# Fitting an antibody to a PPOX class F420-dependent enzyme

A surface that mixes charged and nonpolar groups poses a chemical problem: a binder must cover the greasy patches while compensating any neighbouring charge that it strips of water. This site on an archaeal PPOX class F420-dependent enzyme is such a surface, with methionines and aromatic rings lying among acidic and basic side chains. All structures and outcomes here are computed predictions, not measurements.

Target sequence: MCYCKAAKMGMIREKVETFGFTENEMRYIMERRLGRIALVSNNQPHIVPITYEFDGSFFYLSGWNVEYGPSFCEVREKNNVTLLIDDLTSATLWVPRGIEIIGEAETIEKGDFQYMKITPRGKNSWGF

Starting antibody Fv: VH: EVQLVQSGAEVKKPGESLKISCKGSGYTFTDYKLGWVRQMPGKGLEWMGYILPKVNYTRYSEKFKVQVTISADKSISTAYLQWSSLKASDTAMYYCAREGDIVTHPGVLEVWGQGTLVTVSS VL: DIVMTQTPLSLSVTPGQPASISCRSSQSLLDLNGNTYLHWYLQKPGQSPQLLIYEVSKRASGVPDRFSGSGSGTDFTLKISRVEAEDVGVYYCMQSIQAPYTFGQGTKVEIK

The predicted pose of the binder on its target:
């Protein structure tokens, strides 16, 4: 399928502008700490619940202990990941909302510790 | 050296507006959350909220959300706490406090300003 | 909001003797990554608060090793192995696992 002209024009401009989170998305991300990270290791998908920090541009995971999944050691340079942040607006109505963040993960070091840094490349949100 | 320097003491009357400041130096101002903490006379510490200047995001304790405005001017590395109409119950010491590195010390109030005493009386 | 409860609210200690301050949270301060967001601050008379202990047990730069923190989940303790005159002030625990960050009521430590 070729949509290069429309996708190239809109995607390039929208990617530069739309990669930025909307005000509602930014608030949602900043007000939550729980997410789920999906990645592929040895051709096997893994999904692990995590607590994240967000600095306005990048997501960070610290102290990751993936007893039942891949470790930081299995995250290669620029490994593709998806971070899901979601909840229900009301426990009685079960109205879902969330954001899927498509990005690249890399291991970084600060001091004596390793962290996973996720660079967002795309997003898809619902329920706002 | 990381420092937070706050504006001087204020004596005000009820109904007046006020904006107090906290100037950060010795670090990249936009990379850290900067919070405000109230201490009423003879009382303990109350977290009011923070700002992340990089994206101009503010988070408030619900108790203070409609009473104050937190803002920052990135060009002069300064955060502000602002009232549109002071009450006598706003009499307190107000501290700014910078959180630690978002990666290594999230949510830790590492550096504190000297405080700004606000006195509101008729 | 997470309620932080300190006990005792006041301590009078003979110099050189140990002191112990308890802090209890209304819910767990442990996150999924294994980090615990419980911190201790000291406010000496006439001064701004200062960071003493972060993440339960880690001493801030320049804090003497007579200060130690311990605990997990909802129950935390700050200990001073030998109280000195410079240790007088009000000690606060604080949680930062979620906003609003909340402090305990404070524990005033005095020399007897």
């Amino acid at each position: 399928m070729c949509y290069c002209k429309a996708a190239k024009m809109g995607m390039i401009r929208e990617k530069v502008e739309t990669f930025g989170f909307t005000e509602n998305e930014m608030r949602y991300i900043m007000e939550r700490r729980l997410g789920r990270i999906a990645l592929v290791s040895n051709n096997q998908p893994h999904i692990v619940p995590i607590t994240y920090e967000f600095d306005g541009s990048f997501f960070y995971l610290s102290g990751w202990n993936v007893e039942y999944g891949p470790s930081f050691c299995e995250v290669r340079e620029k490994n593709n990941v998806t971070l899901l942040i979601d909840d229900l607006t009301s426990a009685t109505l079960w109205v879902p909302r969330g954001i899927e963040i498509i990005g690249e993960a890399e291991t970084i070091e600060k001091g004596d510790f390793q962290y996973m840094k996720i660079t967002p490349r795309g997003k898809n949100s619902w329920g706002f | 050296e990381v420092q937070l320097v706050q504006s001087g003491a204020e004596v005000k009357k009820p109904g007046e507006s006020l904006k107090i400041s906290c100037k950060g130096s010795g670090y990249t101002f936009t990379d850290y959350k900067l919070g405000w903490v109230r201490q009423m006379p003879g009382k303990g510490l109350e977290w009011m909220g923070y700002i992340l200047p990089k994206v101009n995001y503010t988070r408030y304790s619900e108790k203070f959300k409609v009473q104050v405005t937190i803002s920052a001017d990135k060009s002069i590395s300064t955060a502000y706490l602002q009232w549109s109409s002071l009450k006598a119950s706003d009499t307190a010491m107000y501290y700014c406090a910078r959180e630690g590195d978002i990666v290594t010390h999230p949510g830790v109030l590492e550096v504190w300003g000297q405080g700004t005493l606000v006195t509101v009386s008729s | 909001d997470i309620v932080m409860t300190q006990t005792p609210l006041s301590l009078s200690v003979t110099p050189g003797q140990p002191a112990s301050i308890s802090c209890r949270s209304s819910q767990s301060l442990l996150d999924l990554n294994g980090n615990t967001y419980l911190h201790w601050y000291l406010q000496k008379p006439g001064q701004s608060p200062q960071l003493l202990i972060y993440e339960v047990s880690k001493r801030a730069s320049g804090v003497p090793d007579r200060f130690s923190g311990s605990g997990s989940g909802t129950d935390f303790t700050l200990k001073i192995s030998r109280v000195e005159a410079e240790d007088v002030g009000v000690y606060y625990c604080m949680q930062s696992i979620q906003a609003p960050y909340t402090f305990g009521q404070g524990t005033k430590v005095e020399i007897k």

The prefixes H: and L: mark the antibody's heavy and light chains, each numbered sequentially, and target residues have no prefix. Each variant is compared with its parent, the best design so far.

At the outset, CDR-H2 meets the helical residues Met26, Arg27, Met30 and Glu31, along with Asp55 in a loop. CDR-H3 lies against strands bearing Glu53, Tyr60, Lys110 and Tyr115. The light chain covers the loop residue Arg33 and the strand segment from Pro49 to Thr51.

## Arg33 and the surrounding contacts

The mutation L:p.Ile97Asp replaces a CDR-L3 isoleucine whose backbone hydrogen-bonds to Arg33. Following this change, the target is predicted to be bound about as well as by the parent, which is kept. The aspartate retains the backbone bond and adds a salt bridge to Arg33. Desolvation may cancel that benefit, as may the packing that CDR-H3 loses at Lys110.

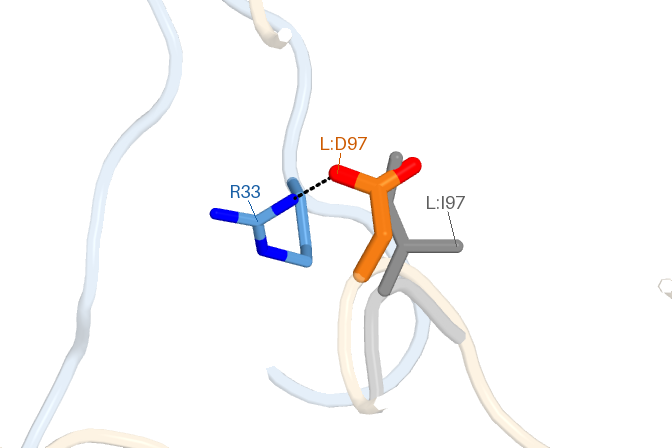
L:p.Ile97Asp beside Arg33, with the old side chain in gray, the new one in orange and the target in blue. In every panel, a dashed line is a polar contact in that particular model; only those that persist from model to model count as bonds in the text.

One variant combines H:p.Leu52Val, H:p.Arg59His and L:p.Asn33Gln. In the parent, H:Leu52 touches Asp55, H:Arg59 touches Glu31, and L:Asn33 lies against Thr51 and Gly63, bonding to the Thr51 backbone. These mutations leave predicted binding flat, and none is retained. The valine meets Met30 instead of Asp55, the histidine stays on Glu31, and the glutamine adds a hydrogen bond to Thr51. Their separate effects could be small or could offset one another.

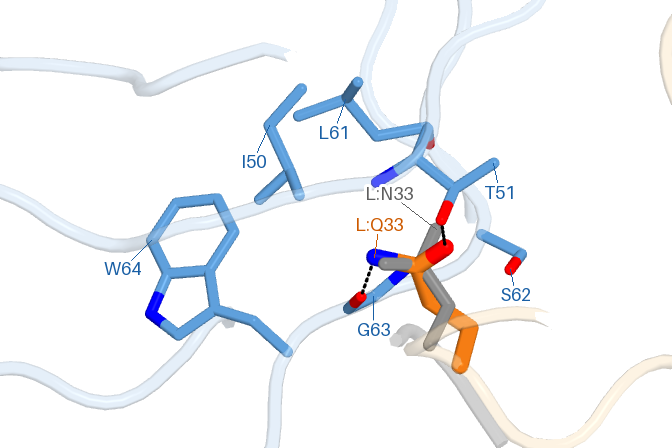
L:p.Asn33Gln with target residues including Thr51, Ser62 and Gly63.

In CDR-L1, L:p.Tyr37Lys removes a tyrosine that rests against Arg33 and hydrogen-bonds to it. If this mutation is made, binding is expected to be comparable, so the parent stands. The lysine finds no lasting partner on the target. New packing elsewhere, of H:Leu52 with Met30 and H:Ile102 with Tyr60, may compensate.

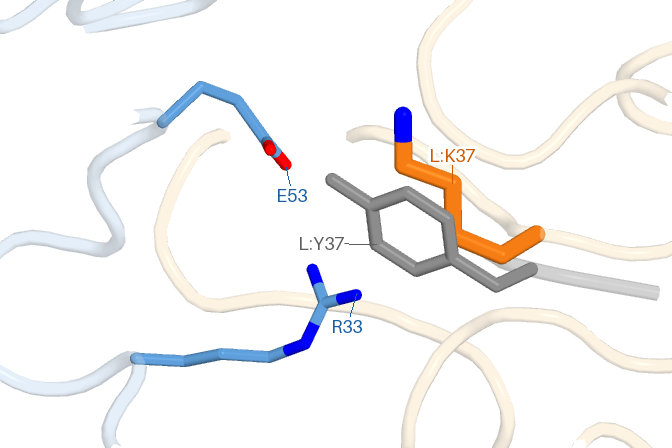
L:p.Tyr37Lys with the target's Arg33 and Glu53.

L:p.Ile97Glu puts a longer acid at the position whose backbone bonds to Arg33. Assuming the binder acquires it, the modelled complex is about as stable as before, and isoleucine stays. Like aspartate, glutamate keeps the backbone bond and forms a salt bridge, while CDR-H3 loses packing at Lys110. An added charge pair need not bring a net gain.

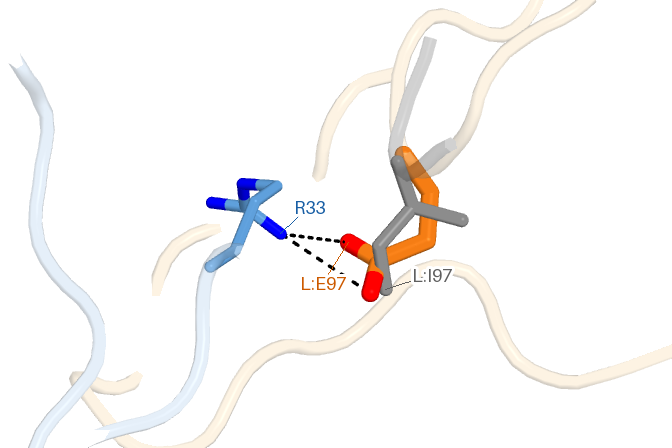
L:p.Ile97Glu beside the target's Arg33.

## The helix under CDR-H2

H:p.Tyr57Phe removes the hydroxyl from a ring lying against Arg27 and Met30. In essence, this pushes predicted binding upward, and the variant becomes the parent. Phenylalanine keeps both contacts, H:Leu52 reaches Met30, and CDR-H3 shifts some packing from Lys110 toward Glu53 and Tyr60. The hydroxyl has no evident bonding partner on the target, so a plain ring may be cheaper to bury beside the methionine.

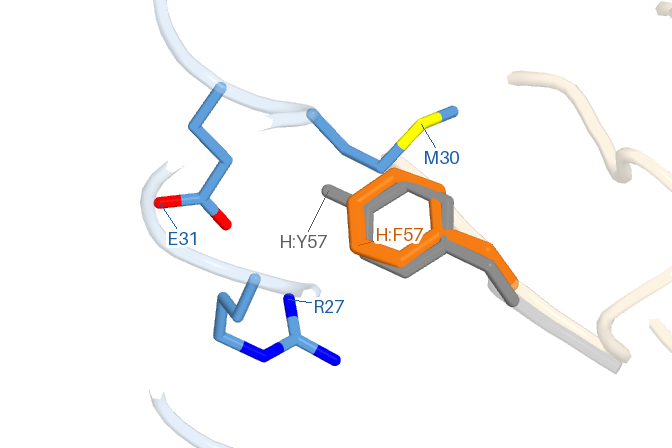
H:p.Tyr57Phe with the target's Arg27, Met30 and Glu31.

Nearby, H:p.Arg59Leu replaces the arginine that leans on Glu31. The computed effect is that binding gets neither stronger nor weaker, and the mutation is set aside. Leucine also touches Glu31, which suggests that the arginine's hydrocarbon stem matters more here than its charge.

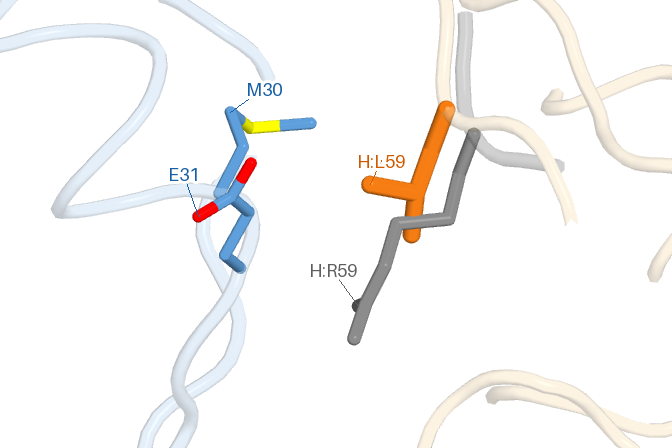
H:p.Arg59Leu with the target's Met30 and Glu31.

## The strand surface around Phe113

H:p.Thr104Ile exchanges a threonine touching Phe113 for a larger, nonpolar residue with the same branching. After this mutation, the target is expected to be held about as well as by the parent, which remains in place. Isoleucine touches both Phe113 and Lys110, but H:Ile102 leaves Tyr60, so packing may simply be redistributed.

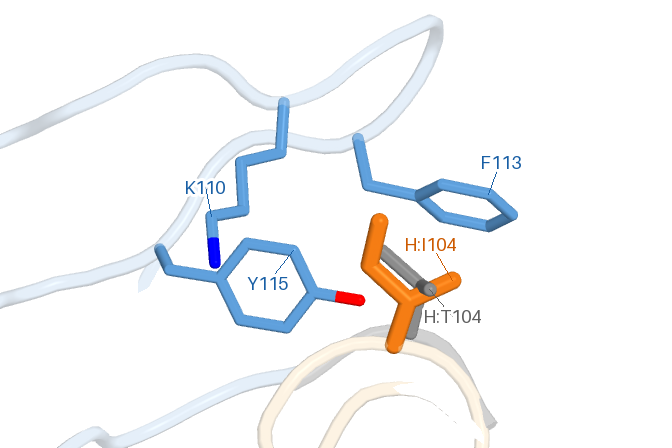
H:p.Thr104Ile with the target's Lys110, Phe113 and Tyr115.

L:p.Asn35Arg lengthens a CDR-L1 side chain that hydrogen-bonds to Ser62. With this mutation on the binder, predicted binding is up, and the variant is the new parent. Arginine preserves the Ser62 bond and extends to Phe113. Its long, positively charged side chain is chemically suited to an aromatic neighbour, and this may outweigh the bonds that L:Leu32 and L:Asn33 lose to Thr51. L:Asp31 also gains a hydrogen bond to that threonine.

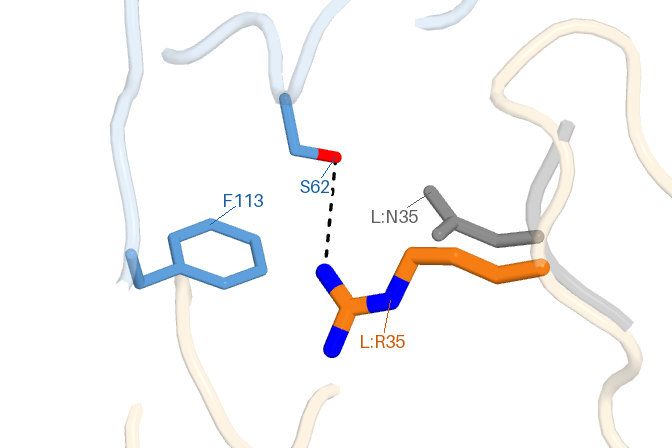
L:p.Asn35Arg with the target's Ser62 and Phe113.

## Beside Arg33 and Arg27

L:p.Tyr37Gln replaces the tyrosine that packs and bonds with Arg33. If it is made, binding is predicted to be poorer, so tyrosine is kept. Glutamine makes no persistent target contact, and L:Asp31 loses its bond to Thr51. Losing the Arg33 contact cannot be the whole explanation, because lysine gives it up without penalty in the starting design. The different parent or the lack of compensating packing may matter.

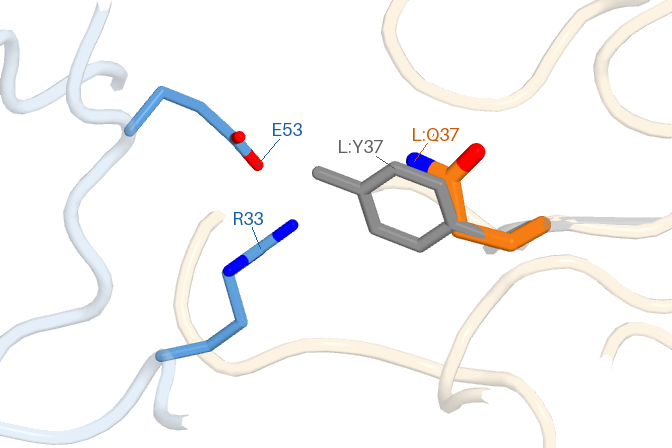
L:p.Tyr37Gln with the target's Arg33 and Glu53.

H:p.Thr58Asn alters a residue that only grazes Arg27. Assuming the binder takes this change, the complex is computed to be about as stable as before, and the parent is unchanged. Asparagine has no regular contact with the target, but there is probably little to lose.

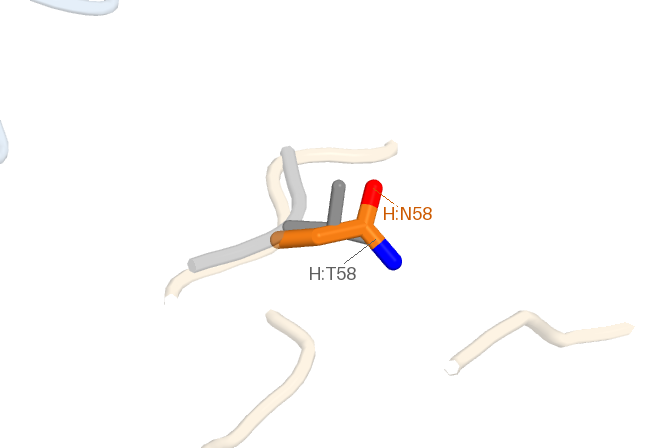
H:p.Thr58Asn, with no target residue near enough to be drawn.

## Across the strands and their flanking loops

H:p.Leu52Ile, H:p.Val103Ala and L:p.Arg35Ser come together. The parent's leucine touches Asp55, its valine meets Tyr60, Phe113 and Tyr115, and its arginine spans Ser62 and Phe113. Overall, the combination pushes predicted binding downward and is dropped. Isoleucine moves to Met30, alanine loses Phe113, and serine has no stable hold on the target. Shortening two side chains at the aromatic patch is a plausible cause, although no single mutation can be blamed.

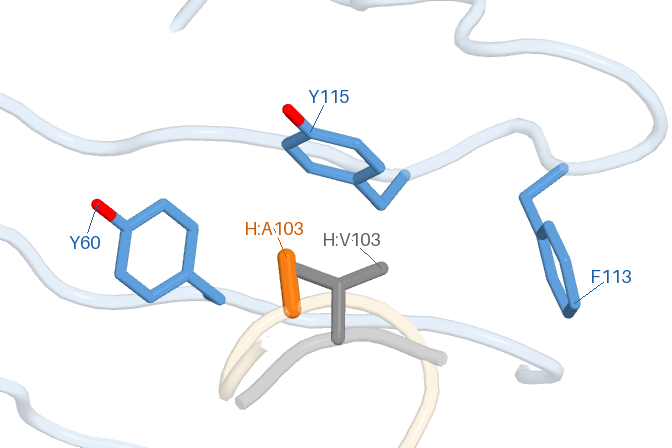
H:p.Val103Ala with the target's Tyr60, Phe113 and Tyr115.

L:p.Ile97Leu moves the branch in a residue that, in this parent, merely brushes Arg33. The expected effect is neither stronger nor weaker binding, and the parent is retained. Leucine's contact is just as marginal. Together with the two acidic variants, this suggests that the side chain here matters little.

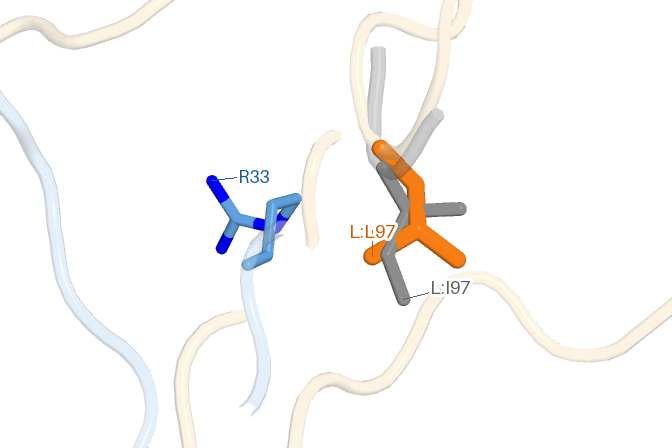
L:p.Ile97Leu beside the target's Arg33.

Another variant joins H:p.Leu52His, L:p.Asp31Asn and L:p.Leu32Phe. Beforehand, H:Leu52 touches Asp55, L:Asp31 forms a salt bridge with Arg33 and a hydrogen bond with Thr51, and L:Leu32 covers Pro49 and Ile50. Following these mutations, the target is predicted to be bound far more weakly than by the parent, and none is carried forward.

Histidine adds contact with Met30, and phenylalanine keeps Pro49 and Ile50 while gaining a backbone bond to Trp64. However, L:Asn31 scarcely reaches Arg33 or Thr51, and L:Arg35 and H:Arg59 lose hydrogen bonds. A bulkier ring beside a loosened contact may unsettle CDR-L1, but the three effects cannot be separated.

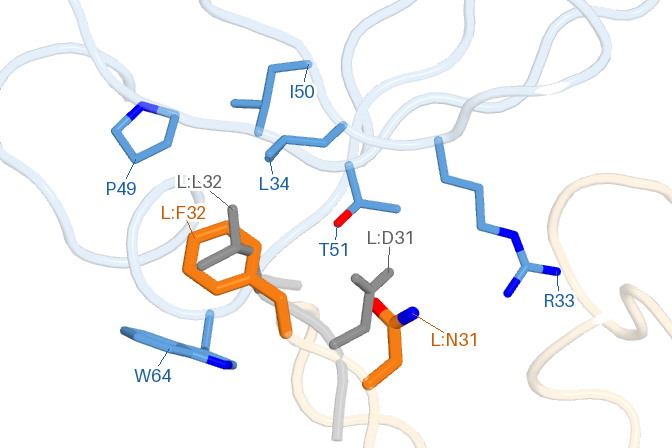
L:p.Leu32Phe and L:p.Asp31Asn with target residues including Arg33, Pro49, Ile50, Thr51 and Trp64.

H:p.Val103Leu enlarges the residue set among Tyr60, Phe113 and Tyr115. On the binder, it leaves modelled binding level with the parent's, so valine stays. Leucine trades Phe113 for Lys110 and gains a backbone bond to Tyr115. Neighbouring residues lose packing at Tyr60 and Glu53, and L:Arg35 loses its Ser62 bond, which may balance the gains.

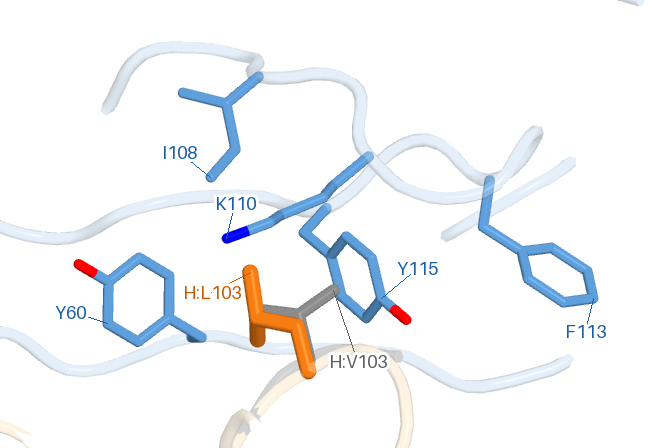
H:p.Val103Leu with the target's Tyr60, Ile108, Lys110, Phe113 and Tyr115.

H:p.Val55Ile, H:p.Val103Ile and L:p.Asp31His alter three loops at once. In the parent, H:Val55 touches Met26 and Gly56, H:Val103 sits on the aromatic patch, and L:Asp31 engages Arg33 and Thr51. If all three are made, binding is expected to be poorer, and the parent stands.

Both isoleucines keep the valines' contacts, and H:Ile103 adds Lys110. Histidine rests against Arg33 and Thr51 without the aspartate's polar bonds, while L:Leu32 loses Pro49. A polar ring held there without a bonding partner may be costly, though this variant does not isolate it.

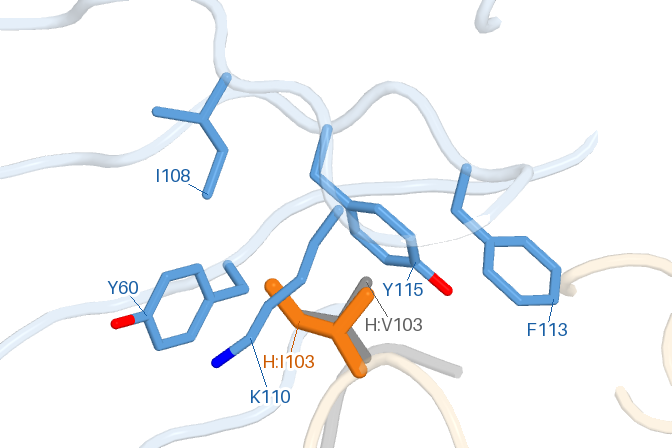
H:p.Val103Ile with the target's Tyr60, Ile108, Lys110, Phe113 and Tyr115.

A related variant carries H:p.Leu52Tyr, H:p.Val103Ile and L:p.Asp31Leu. It replaces the leucine on Asp55, the valine on the aromatic patch and the aspartate bonded to Arg33 and Thr51. Assuming the binder acquires all three, the complex is predicted to be more stable, and this variant becomes the parent.

H:Tyr52 spans Met30 and Asp55 and hydrogen-bonds to the Asp55 backbone. H:Ile103 contacts Glu53, Asp55, Tyr60, Lys110 and Tyr115, bonding to Tyr115 through its own backbone. L:Leu31 rests on Thr51. Broader packing may outweigh the loss of the salt bridges from L:Asp31 to Arg33 and from H:Lys54 to Asp55. Because H:Ile103 also occurs in the preceding variant, it does not ensure a gain, and credit belongs to the combination.

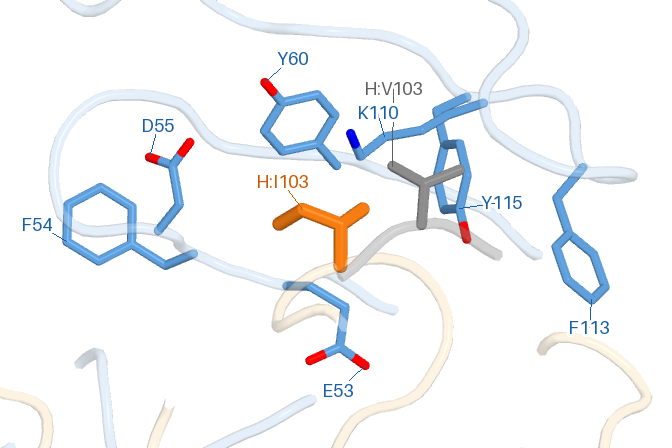
H:p.Val103Ile with target residues including Glu53, Asp55, Tyr60, Lys110 and Tyr115.

## The whole interface

The best design carries H:p.Tyr57Phe, L:p.Asn35Arg, H:p.Leu52Tyr, H:p.Val103Ile and L:p.Asp31Leu. It is predicted to bind far better than the starting antibody, and its interface is modelled with confidence.

Final sequence: VH: EVQLVQSGAEVKKPGESLKISCKGSGYTFTDYKLGWVRQMPGKGLEWMGYIYPKVNFTRYSEKFKVQVTISADKSISTAYLQWSSLKASDTAMYYCAREGDIITHPGVLEVWGQGTLVTVSS VL: DIVMTQTPLSLSVTPGQPASISCRSSQSLLLLNGRTYLHWYLQKPGQSPQLLIYEVSKRASGVPDRFSGSGSGTDFTLKISRVEAEDVGVYYCMQSIQAPYTFGQGTKVEIK

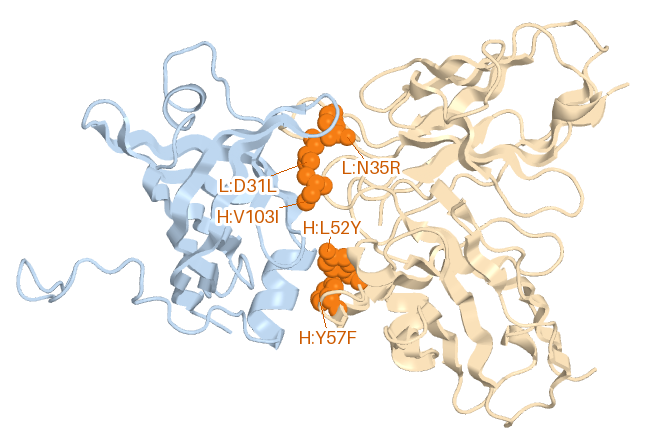
The final complex, with the target in pale blue, the binder in pale orange and side chains that differ from the start as orange spheres.

The predictions favor close packing supported by hydrogen bonds. At the helix and the Asp55 loop, they favor aromatic rings: H:Phe57 and, within its combination, H:Tyr52. On the strands, they favor a branched nonpolar residue such as H:Ile103, alongside the long L:Arg35, which ends up touching Phe113 and bonding to Tyr115. The nonpolar L:Leu31 and L:Leu32 cover the Thr51 region, L:Tyr37 lies against Arg33, and H:Asp101, never varied, pairs with Lys110.

The predictions show no net benefit from the substitutions at H:Thr58, H:Arg59, H:Thr104 or L:Ile97, even those that add a salt bridge. They disfavor glutamine in place of L:Tyr37. They also argue against the combinations that shorten both H:Val103 and L:Arg35, or that put asparagine or histidine in place of L:Asp31, especially the one that also enlarges L:Leu32 to phenylalanine.